# Nanobody edits against ribonuclease VapC

The target was ribonuclease VapC from Alphaproteobacteria.

Target sequence: MFVDASALTSILAAEGDAPELLARLQKARVRITSPLAVWETVLAISRILDLEVRHAHEAVEEFLALAEIQVTAVPPEARDHAIDAYDRYGKSRHPASLNFGDCFAYACARIAGVPLLYKGDDFPQTDIETA

Starting nanobody, numbered sequentially along the chain: EVQLVESGGGLVQPGGSLTLSCAASGFTFSVSLMAWYRQAPGKKRELVAGITSSGSTFYMDSVKGRFTISRDNAKNSVYLQMNSLRAEDTAVYYCATIGWSGDLLLFVWGQGTLVTVSS

Co-folded model of the target and the binder:
């Protein structure tokens, strides 16, 4: 599975659906994310939990190691997939309202051929396979 | 099975001190992120402090300088030293982690320990 920043953030901020997201995450044999998803998660955690960015970064990295989530490269072809995702589902273009980070999560999951783990109502309105 | 058992709560006067303890079992403690949360009546649960496996610490702003989180990997324990306690620190305090129990990755809370700050 590809783990989106929205799922990582929910788990690390101990939001109400964190137990359900963990239950779904553990079912996968292979777990990946991207440098972009990590970046988004660190900034979100820093803001939500009122932490210094470097401390939020350390907490995120420890969770990735604990949950055996690999950070994989964003390949050059991801730009084509992300642009197409924005054209089809982007903010101001579609009810899914995908932003920059969402479009790259979509692209990385499609390129890897894996389902996406996320929180919220944006991705369900797309054709992405849910993890 | 992952278990967290908090202890050390009680009644204390404003300005007083208290040490909370959390005994952990059923997971690899030395590689775990540990945290203390609290919940006052009618309030949402909030992060108080956390400690990484490498010993780096982080705190919510209202407790910085008053509370200290620490860990003892040899005893599988996490501590919260609370100094200069205030009435607004009154809450049930929970130890928390995310850990493997066999092949299950679980978000685990302790049962909680009550801290009451009152004159």
């Amino acid at each position: 599975m590809f783990v989106d920043a929205s799922a990582l953030t929910s788990i690390l901020a101990a939001e109400g659906d964190a137990p359900e997201l963990l239950a779904r995450l553990q079912k996968a044999r292979v777990r990946i994310t991207s440098p972009l998803a990590v970046w988004e998660t660190v900034l979100a955690i820093s803001r939500i939990l009122d932490l210094e960015v470097r401390h939020a970064h350390e907490a995120v990295e420890e969770f990735l190691a604990l949950a055996e989530i690999q950070v994989t490269a964003v390949p050059p072809e991801a730009r084509d997939h992300a642009i197409d995702a924005y054209d089809r589902y982007g903010k101001s273009r579609h009810p899914a309202s995908l932003n920059f980070g969402d479009c790259f999560a979509y692209a990385c999951a499609r390129i890897a051929g894996v389902p996406l783990l996320y929180k919220g109502d944006d991705f369900p309105q797309t054709d992405i396979e849910t993890a | 099975e992952v278990q967290l058992v908090e202890s050390g709560g009680g009644l204390v006067q404003p300005g007083g001190s208290l040490t909370l303890s959390c005994a952990a079992s059923g997971f690899t403690f030395s590689v775990s992120l540990m945290a203390w949360y609290r919940q006052a009546p009618g309030k949402k649960r909030e992060l108080v402090a956390g400690i990484t496996s490498s010993g780096s610490t982080f705190y919510m702003d209202s407790v910085k300088g008053r509370f200290t989180i620490s860990r003892d990997n040899a005893k599988n324990s996490v501590y919260l030293q609370m100094n200069s306690l205030r009435a607004e620190d009154t809450a049930v305090y929970y130890c928390a982690t995310i850990g493997w129990s066999g092949d299950l990755l679980l978000f685990v809370w302790g049962q909680g320990t009550l801290v009451t700050v009152s004159s």

All structures and binding outcomes described here were predicted by computation; none was measured.

## I98L

In the starting design, the nanobody's CDR3 residue I98 rested against target L22, F63 and L66. The leucine mutant was inferior by the score. No reliable pose emerged, but since both side chains are equally large and similarly nonpolar, this helical patch probably preferred isoleucine's shape.

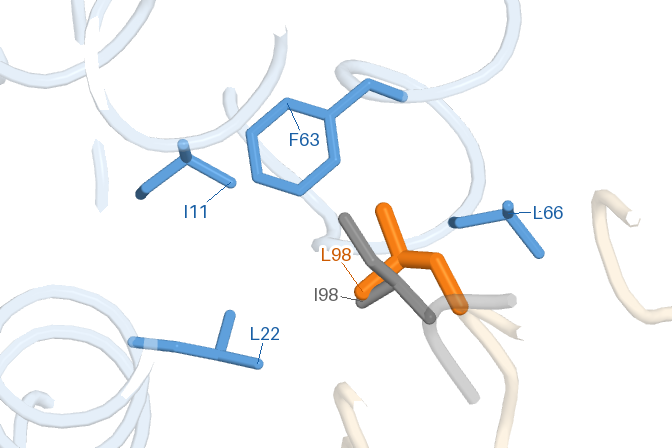
I98L near target L22, F63 and L66, with the old side chain gray, the new one orange and target residues blue. Only one of the repeated predictions is pictured each time, with dashes for its possible hydrogen bonds; some don't hold up in repeat predictions, and the text doesn't count them.

## F58R+I98L

This mutant repeated I98L and put arginine in place of CDR2 residue F58, which contacted target L51, H55 and A59. The modelled interface deteriorated sharply from the start, leaving the binding geometry uncertain. The loss exceeded that from I98L alone, suggesting an added cost for charge on a largely nonpolar patch.

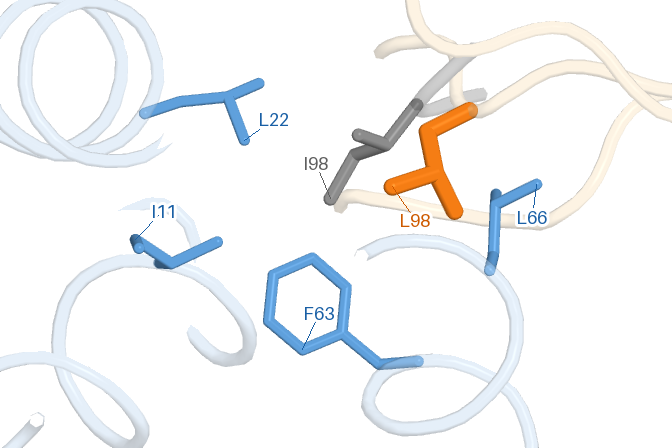
The I98L edit beside target I11, L22, F63 and L66.

## F58K

Lysine alone replaced the ring lying against target L51, H55 and A59. The mutant scored as inferior to the start and could not be placed with confidence. Like arginine, lysine may have been a poor substitute for hydrophobic packing.

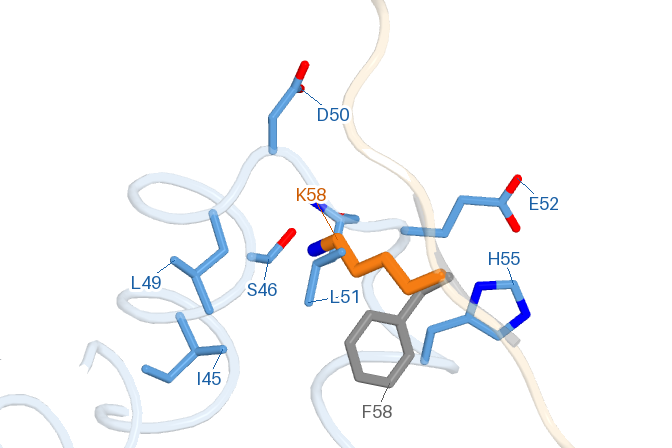
F58K laid onto the earlier design's pose, near target L49, L51 and H55.

## T52N+L105S

In CDR2, T52 contacted target E62; in CDR3, L105 nestled against target L22, L66 and A67 while its backbone hydrogen-bonded to target Q26. With both replaced, the modelled interface deteriorated greatly. No dependable pose remained. Serine plausibly left the hydrophobic patch uncovered, although neither edit was tested alone.

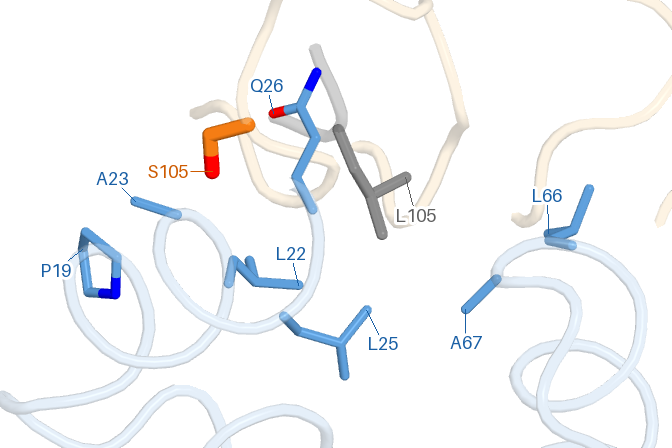
L105S with target L22, Q26, L66 and A67.

## W100Y

Tyrosine replaced CDR3 residue W100, which lay against target L66 and hydrogen-bonded to its backbone. By the score, the mutant was inferior. Its contacts were unresolved, but an aromatic ring apparently did not suffice, perhaps because tyrosine holds its hydrogen-bond donor in a different place.

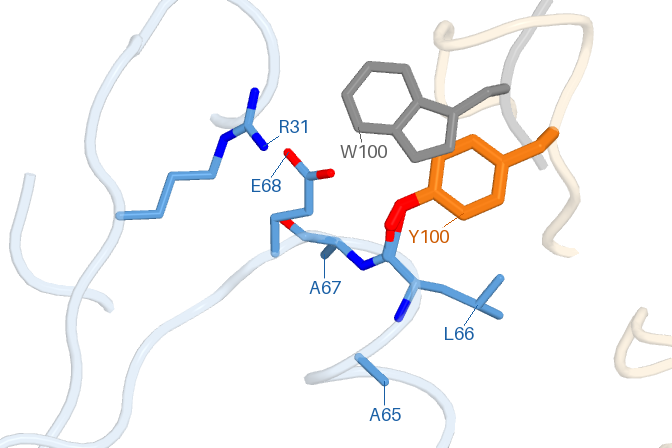
W100Y near target R31, L66, A67 and E68.

## I98Y+W100G

These edits altered two CDR3 residues that met target L66, with I98 also reaching target L22 and F63. The modelled interface deteriorated, and no pose was trustworthy. Tyrosine may have crowded the patch, or glycine may have cost packing and loosened the loop.

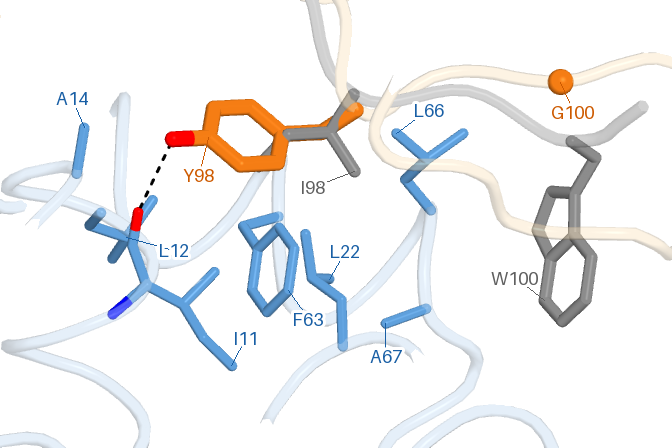
I98Y+W100G beside target L22, F63, L66 and A67.

## F107Y

This edit added a hydroxyl to CDR3 residue F107, which sat against target A14 and L22. The result was inferior by the score. With no firm pose to inspect, one possible reason was the cost of burying a polar group among nonpolar side chains.

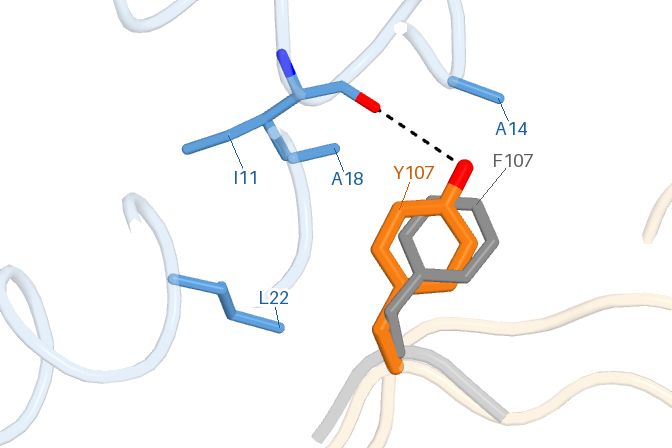
F107Y with target I11, A14, A18 and L22.

## S56K

Lysine replaced S56, a CDR2 residue that only grazed target E58. The modelled interface deteriorated, so the starting design remained the current lead. The prediction settled on no clear arrangement and did not explain why a positive charge near a glutamate was unhelpful.

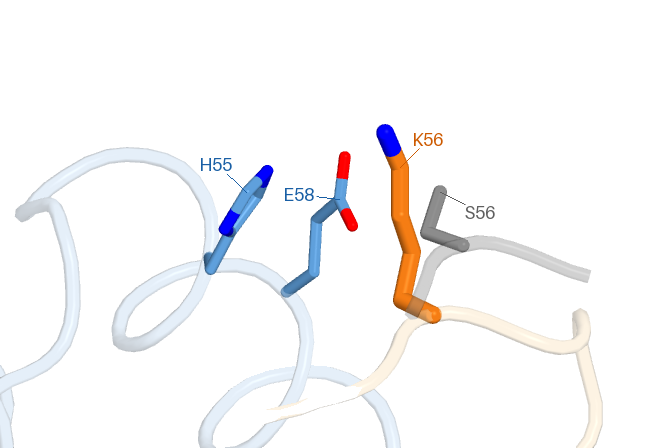
S56K near target H55 and E58.

## V31S+L104E

Two hydrophobic residues became polar: V31 in CDR1, which had no consistent target contact, and L104 in CDR3, which leaned on target Q26. This mutant was superior by the score and became the current lead. S31 brushed target L66, and E104 only skimmed target Q26. Such light contacts did not explain the gain, though polar groups may have suited these peripheral positions.

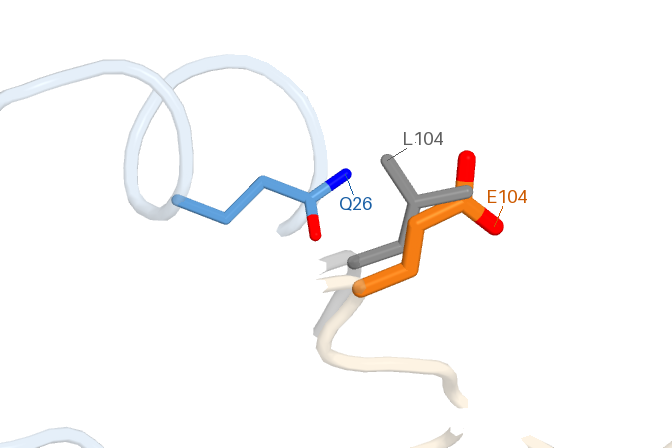
L104E beside target Q26.

## F58M+F107L

In the current lead, F58 contacted target L51 and H55, and F107 contacted target A14, A18 and L22. When both rings gave way to nonaromatic hydrophobic side chains, the modelled interface improved, and both edits were carried forward. M58 kept its predecessor's partners and added target A59, while L107 lay against target A14 and P19. More flexible side chains may have fitted the surface better, but neither edit could be credited separately.

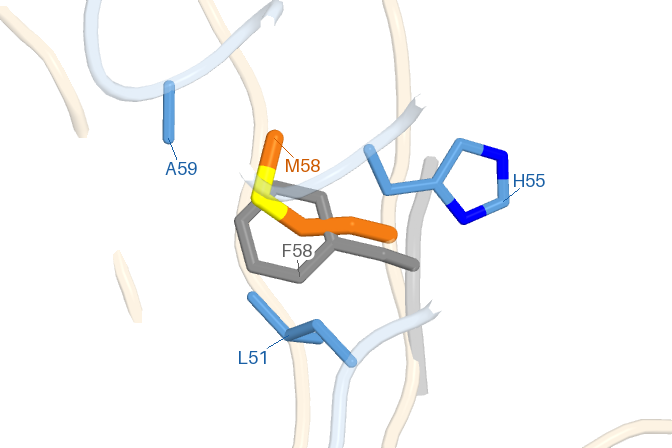
F58M with target L51, H55 and A59.

## M58K+W100R

Positive charges replaced M58, which covered target L51, H55 and A59, and W100, which contacted target Q26 and L66 and hydrogen-bonded to the latter's backbone. The mutant was far inferior by the score. K58 retained target H55 and A59 but lost L51, and R100 kept only the hydrogen bond. Elsewhere, binder L105 gained packing against target Q26, while binder I98 lost target L22. Given the F58K result, lysine was a likely contributor.

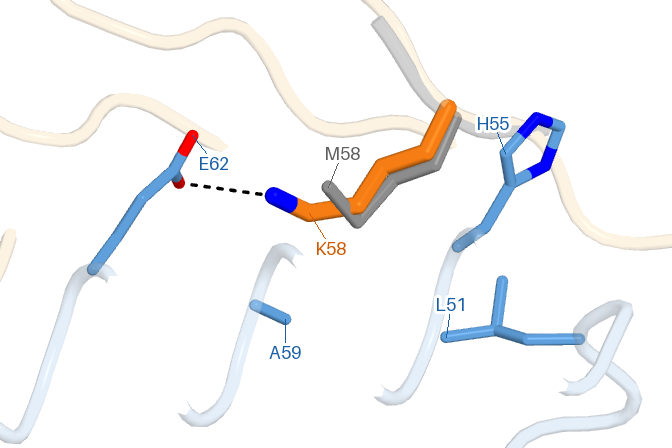
M58K near target L51, H55, A59 and E62.

## M58Y+L106I

Tyrosine replaced M58 over target L51, H55 and A59, and isoleucine replaced CDR3 residue L106, which scarcely reached target L22. The modelled interface deteriorated severely, with no credible pose. Either a rigid, hydroxyl-bearing ring at position 58 or altered branching at 106 could have been responsible.

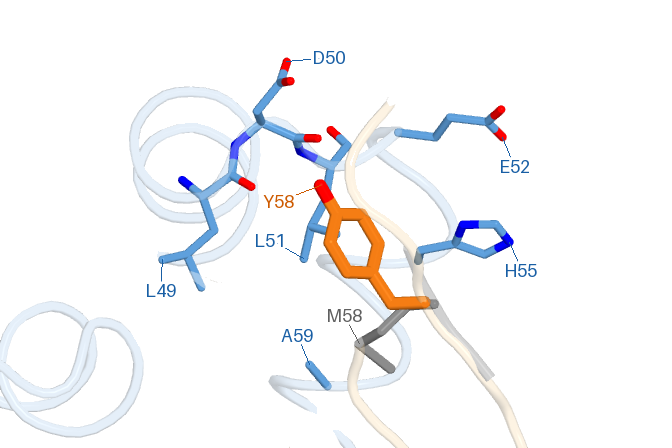
M58Y laid onto the earlier design's pose, beside target L51, H55 and A59.

## T52Q+E104Q

Glutamine replaced both T52 and E104, which made marginal contact with target E62 and Q26, respectively. This mutant scored as greatly inferior to the current lead. Its placement was uncertain, and the light original contacts offered little explanation; position 52 may have lacked room for a longer side chain.

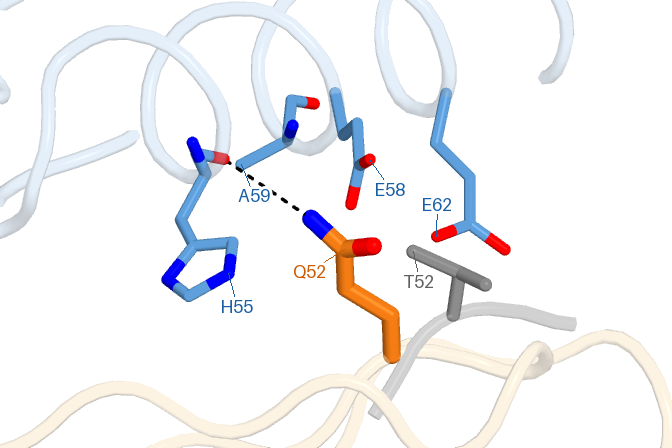
T52Q with target H55, E58, A59 and E62.

## L105F+L106V

This mutant enlarged L105, which engaged target L22, L66, A67 and Q26, and shortened L106 at the fringe of target L22. The modelled interface deteriorated markedly, and new contacts could not be assigned. Together with the earlier serine mutant, this hinted that position 105 needed leucine's size, although both tests included a second edit.

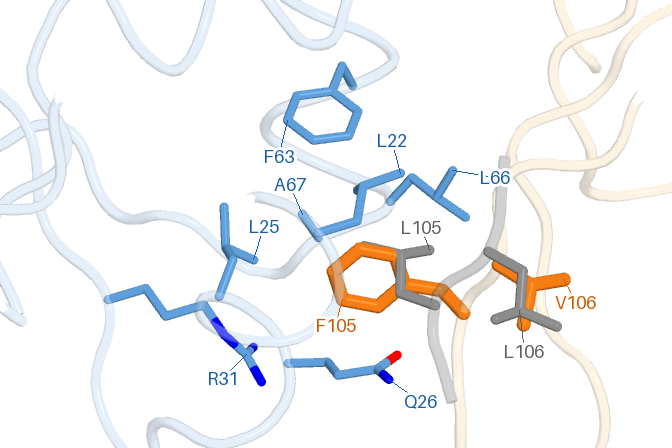
L105F+L106V near target L22, Q26, L66 and A67.

## L106W

Here the only edit put tryptophan at L106, which had just a glancing contact with target L22. The mutant was far inferior by the score and gave no reliable pose. That contact hardly accounted for the loss, so leucine may instead have supported a CDR3 conformation that the bulky ring disturbed.

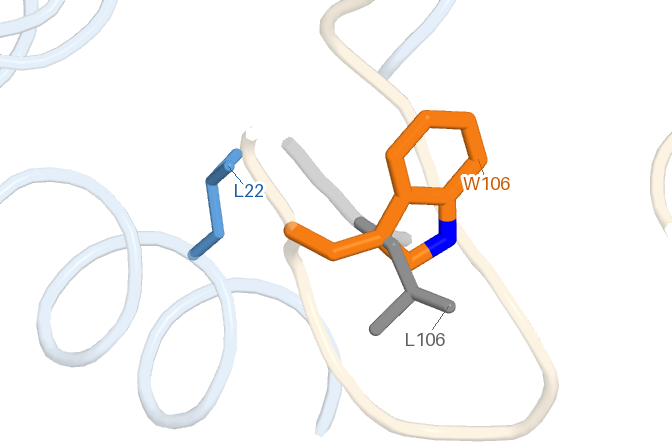
L106W laid onto the earlier design's pose, near target L22.

## T52R+S53Y

Both CDR2 residues faced target E62: T52 touched it lightly, while S53 hydrogen-bonded to it through backbone and side chain. With arginine and tyrosine installed, the modelled interface deteriorated steeply. The pose was unresolved, but larger side chains probably prevented the close approach those bonds required, despite arginine's complementary charge.

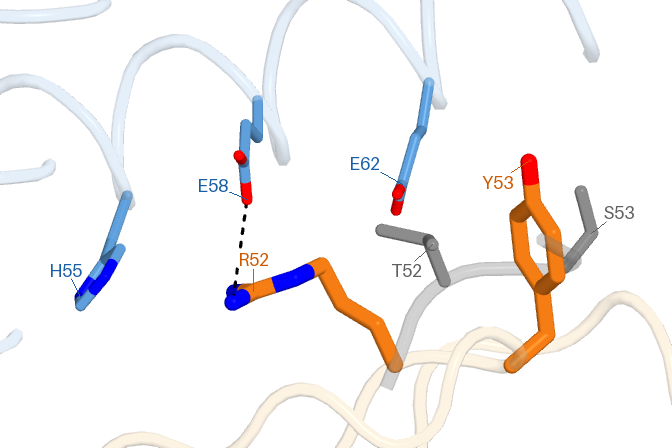
T52R+S53Y beside target H55, E58 and E62.

## W100R

Arginine, now alone, replaced the tryptophan that contacted target Q26 and L66 and bonded to the L66 backbone. The mutant proved superior by the score and became the current lead. R100 preserved both the hydrogen bond and the packing with target L66, despite the nearby positive charge of target R31, and binder L33 gained contact with target A59. Arginine's long, flexible chain may have positioned a donor better than tyrosine could. The result also implicated M58K in the earlier paired loss.

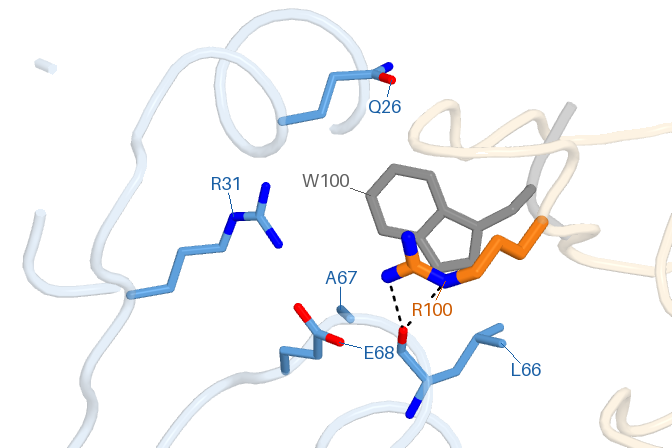
W100R with target Q26, R31, L66 and E68.

## R100I+D103N

Isoleucine replaced R100, which bonded to target L66 close to target R31, and asparagine replaced CDR3 residue D103, which grazed target Q26. The modelled interface deteriorated greatly, leaving no dependable pose. Isoleucine's side chain cannot donate a hydrogen bond, which may have outweighed any relief of charge repulsion, though D103N could also have contributed.

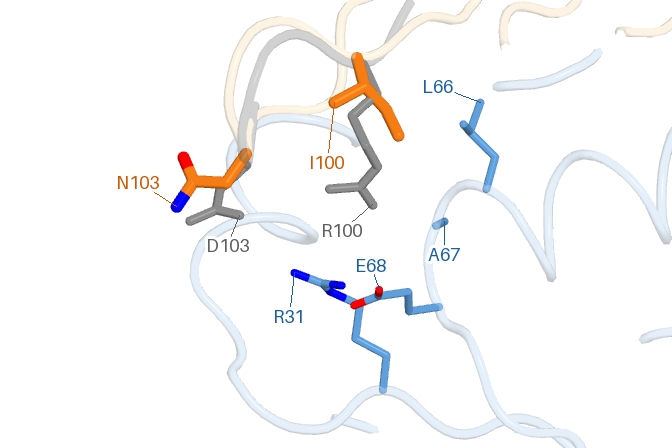
R100I+D103N near target R31, L66, A67 and E68.

## V31S+F58M+W100R+L104E+F107L

The best design combined these edits. It was far superior to the start by the score, and its interface was confidently predicted.

Final nanobody: EVQLVESGGGLVQPGGSLTLSCAASGFTFSSSLMAWYRQAPGKKRELVAGITSSGSTMYMDSVKGRFTISRDNAKNSVYLQMNSLRAEDTAVYYCATIGRSGDELLLVWGQGTLVTVSS

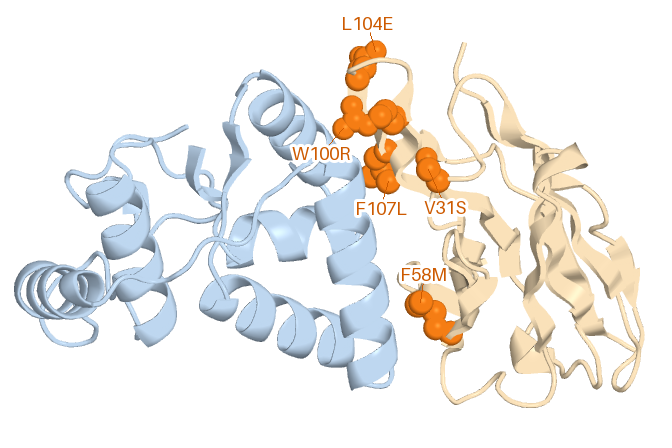
The final complex, with the target pale blue, the binder pale orange and side chains differing from the start as orange spheres.

Overall, the predictions favored medium-sized hydrophobic side chains on the target's nonpolar patches. Binder I98 and L105 covered the patch around target L22 and L66, L107 met target A14 and P19, and M58 lay against target L51 and H55. The unedited framework added packing from L47 and W109 and a salt bridge from K64 to target E52.

The favored polar contacts came from small serines at binder positions 53 and 56, bonding to target E62 and E58, respectively, and from a long donor at 100, preferably arginine, reaching the backbone of target L66. Polar residues were accommodated at binder positions 31 and 104.

Within the binder, the predictions disfavored positive charge at 56 or 58, reshaping I98, tyrosine at 100 or 107, and tryptophan at 106. On the evidence of paired edits only, they also argued against enlarging T52 or S53 and against replacing L105.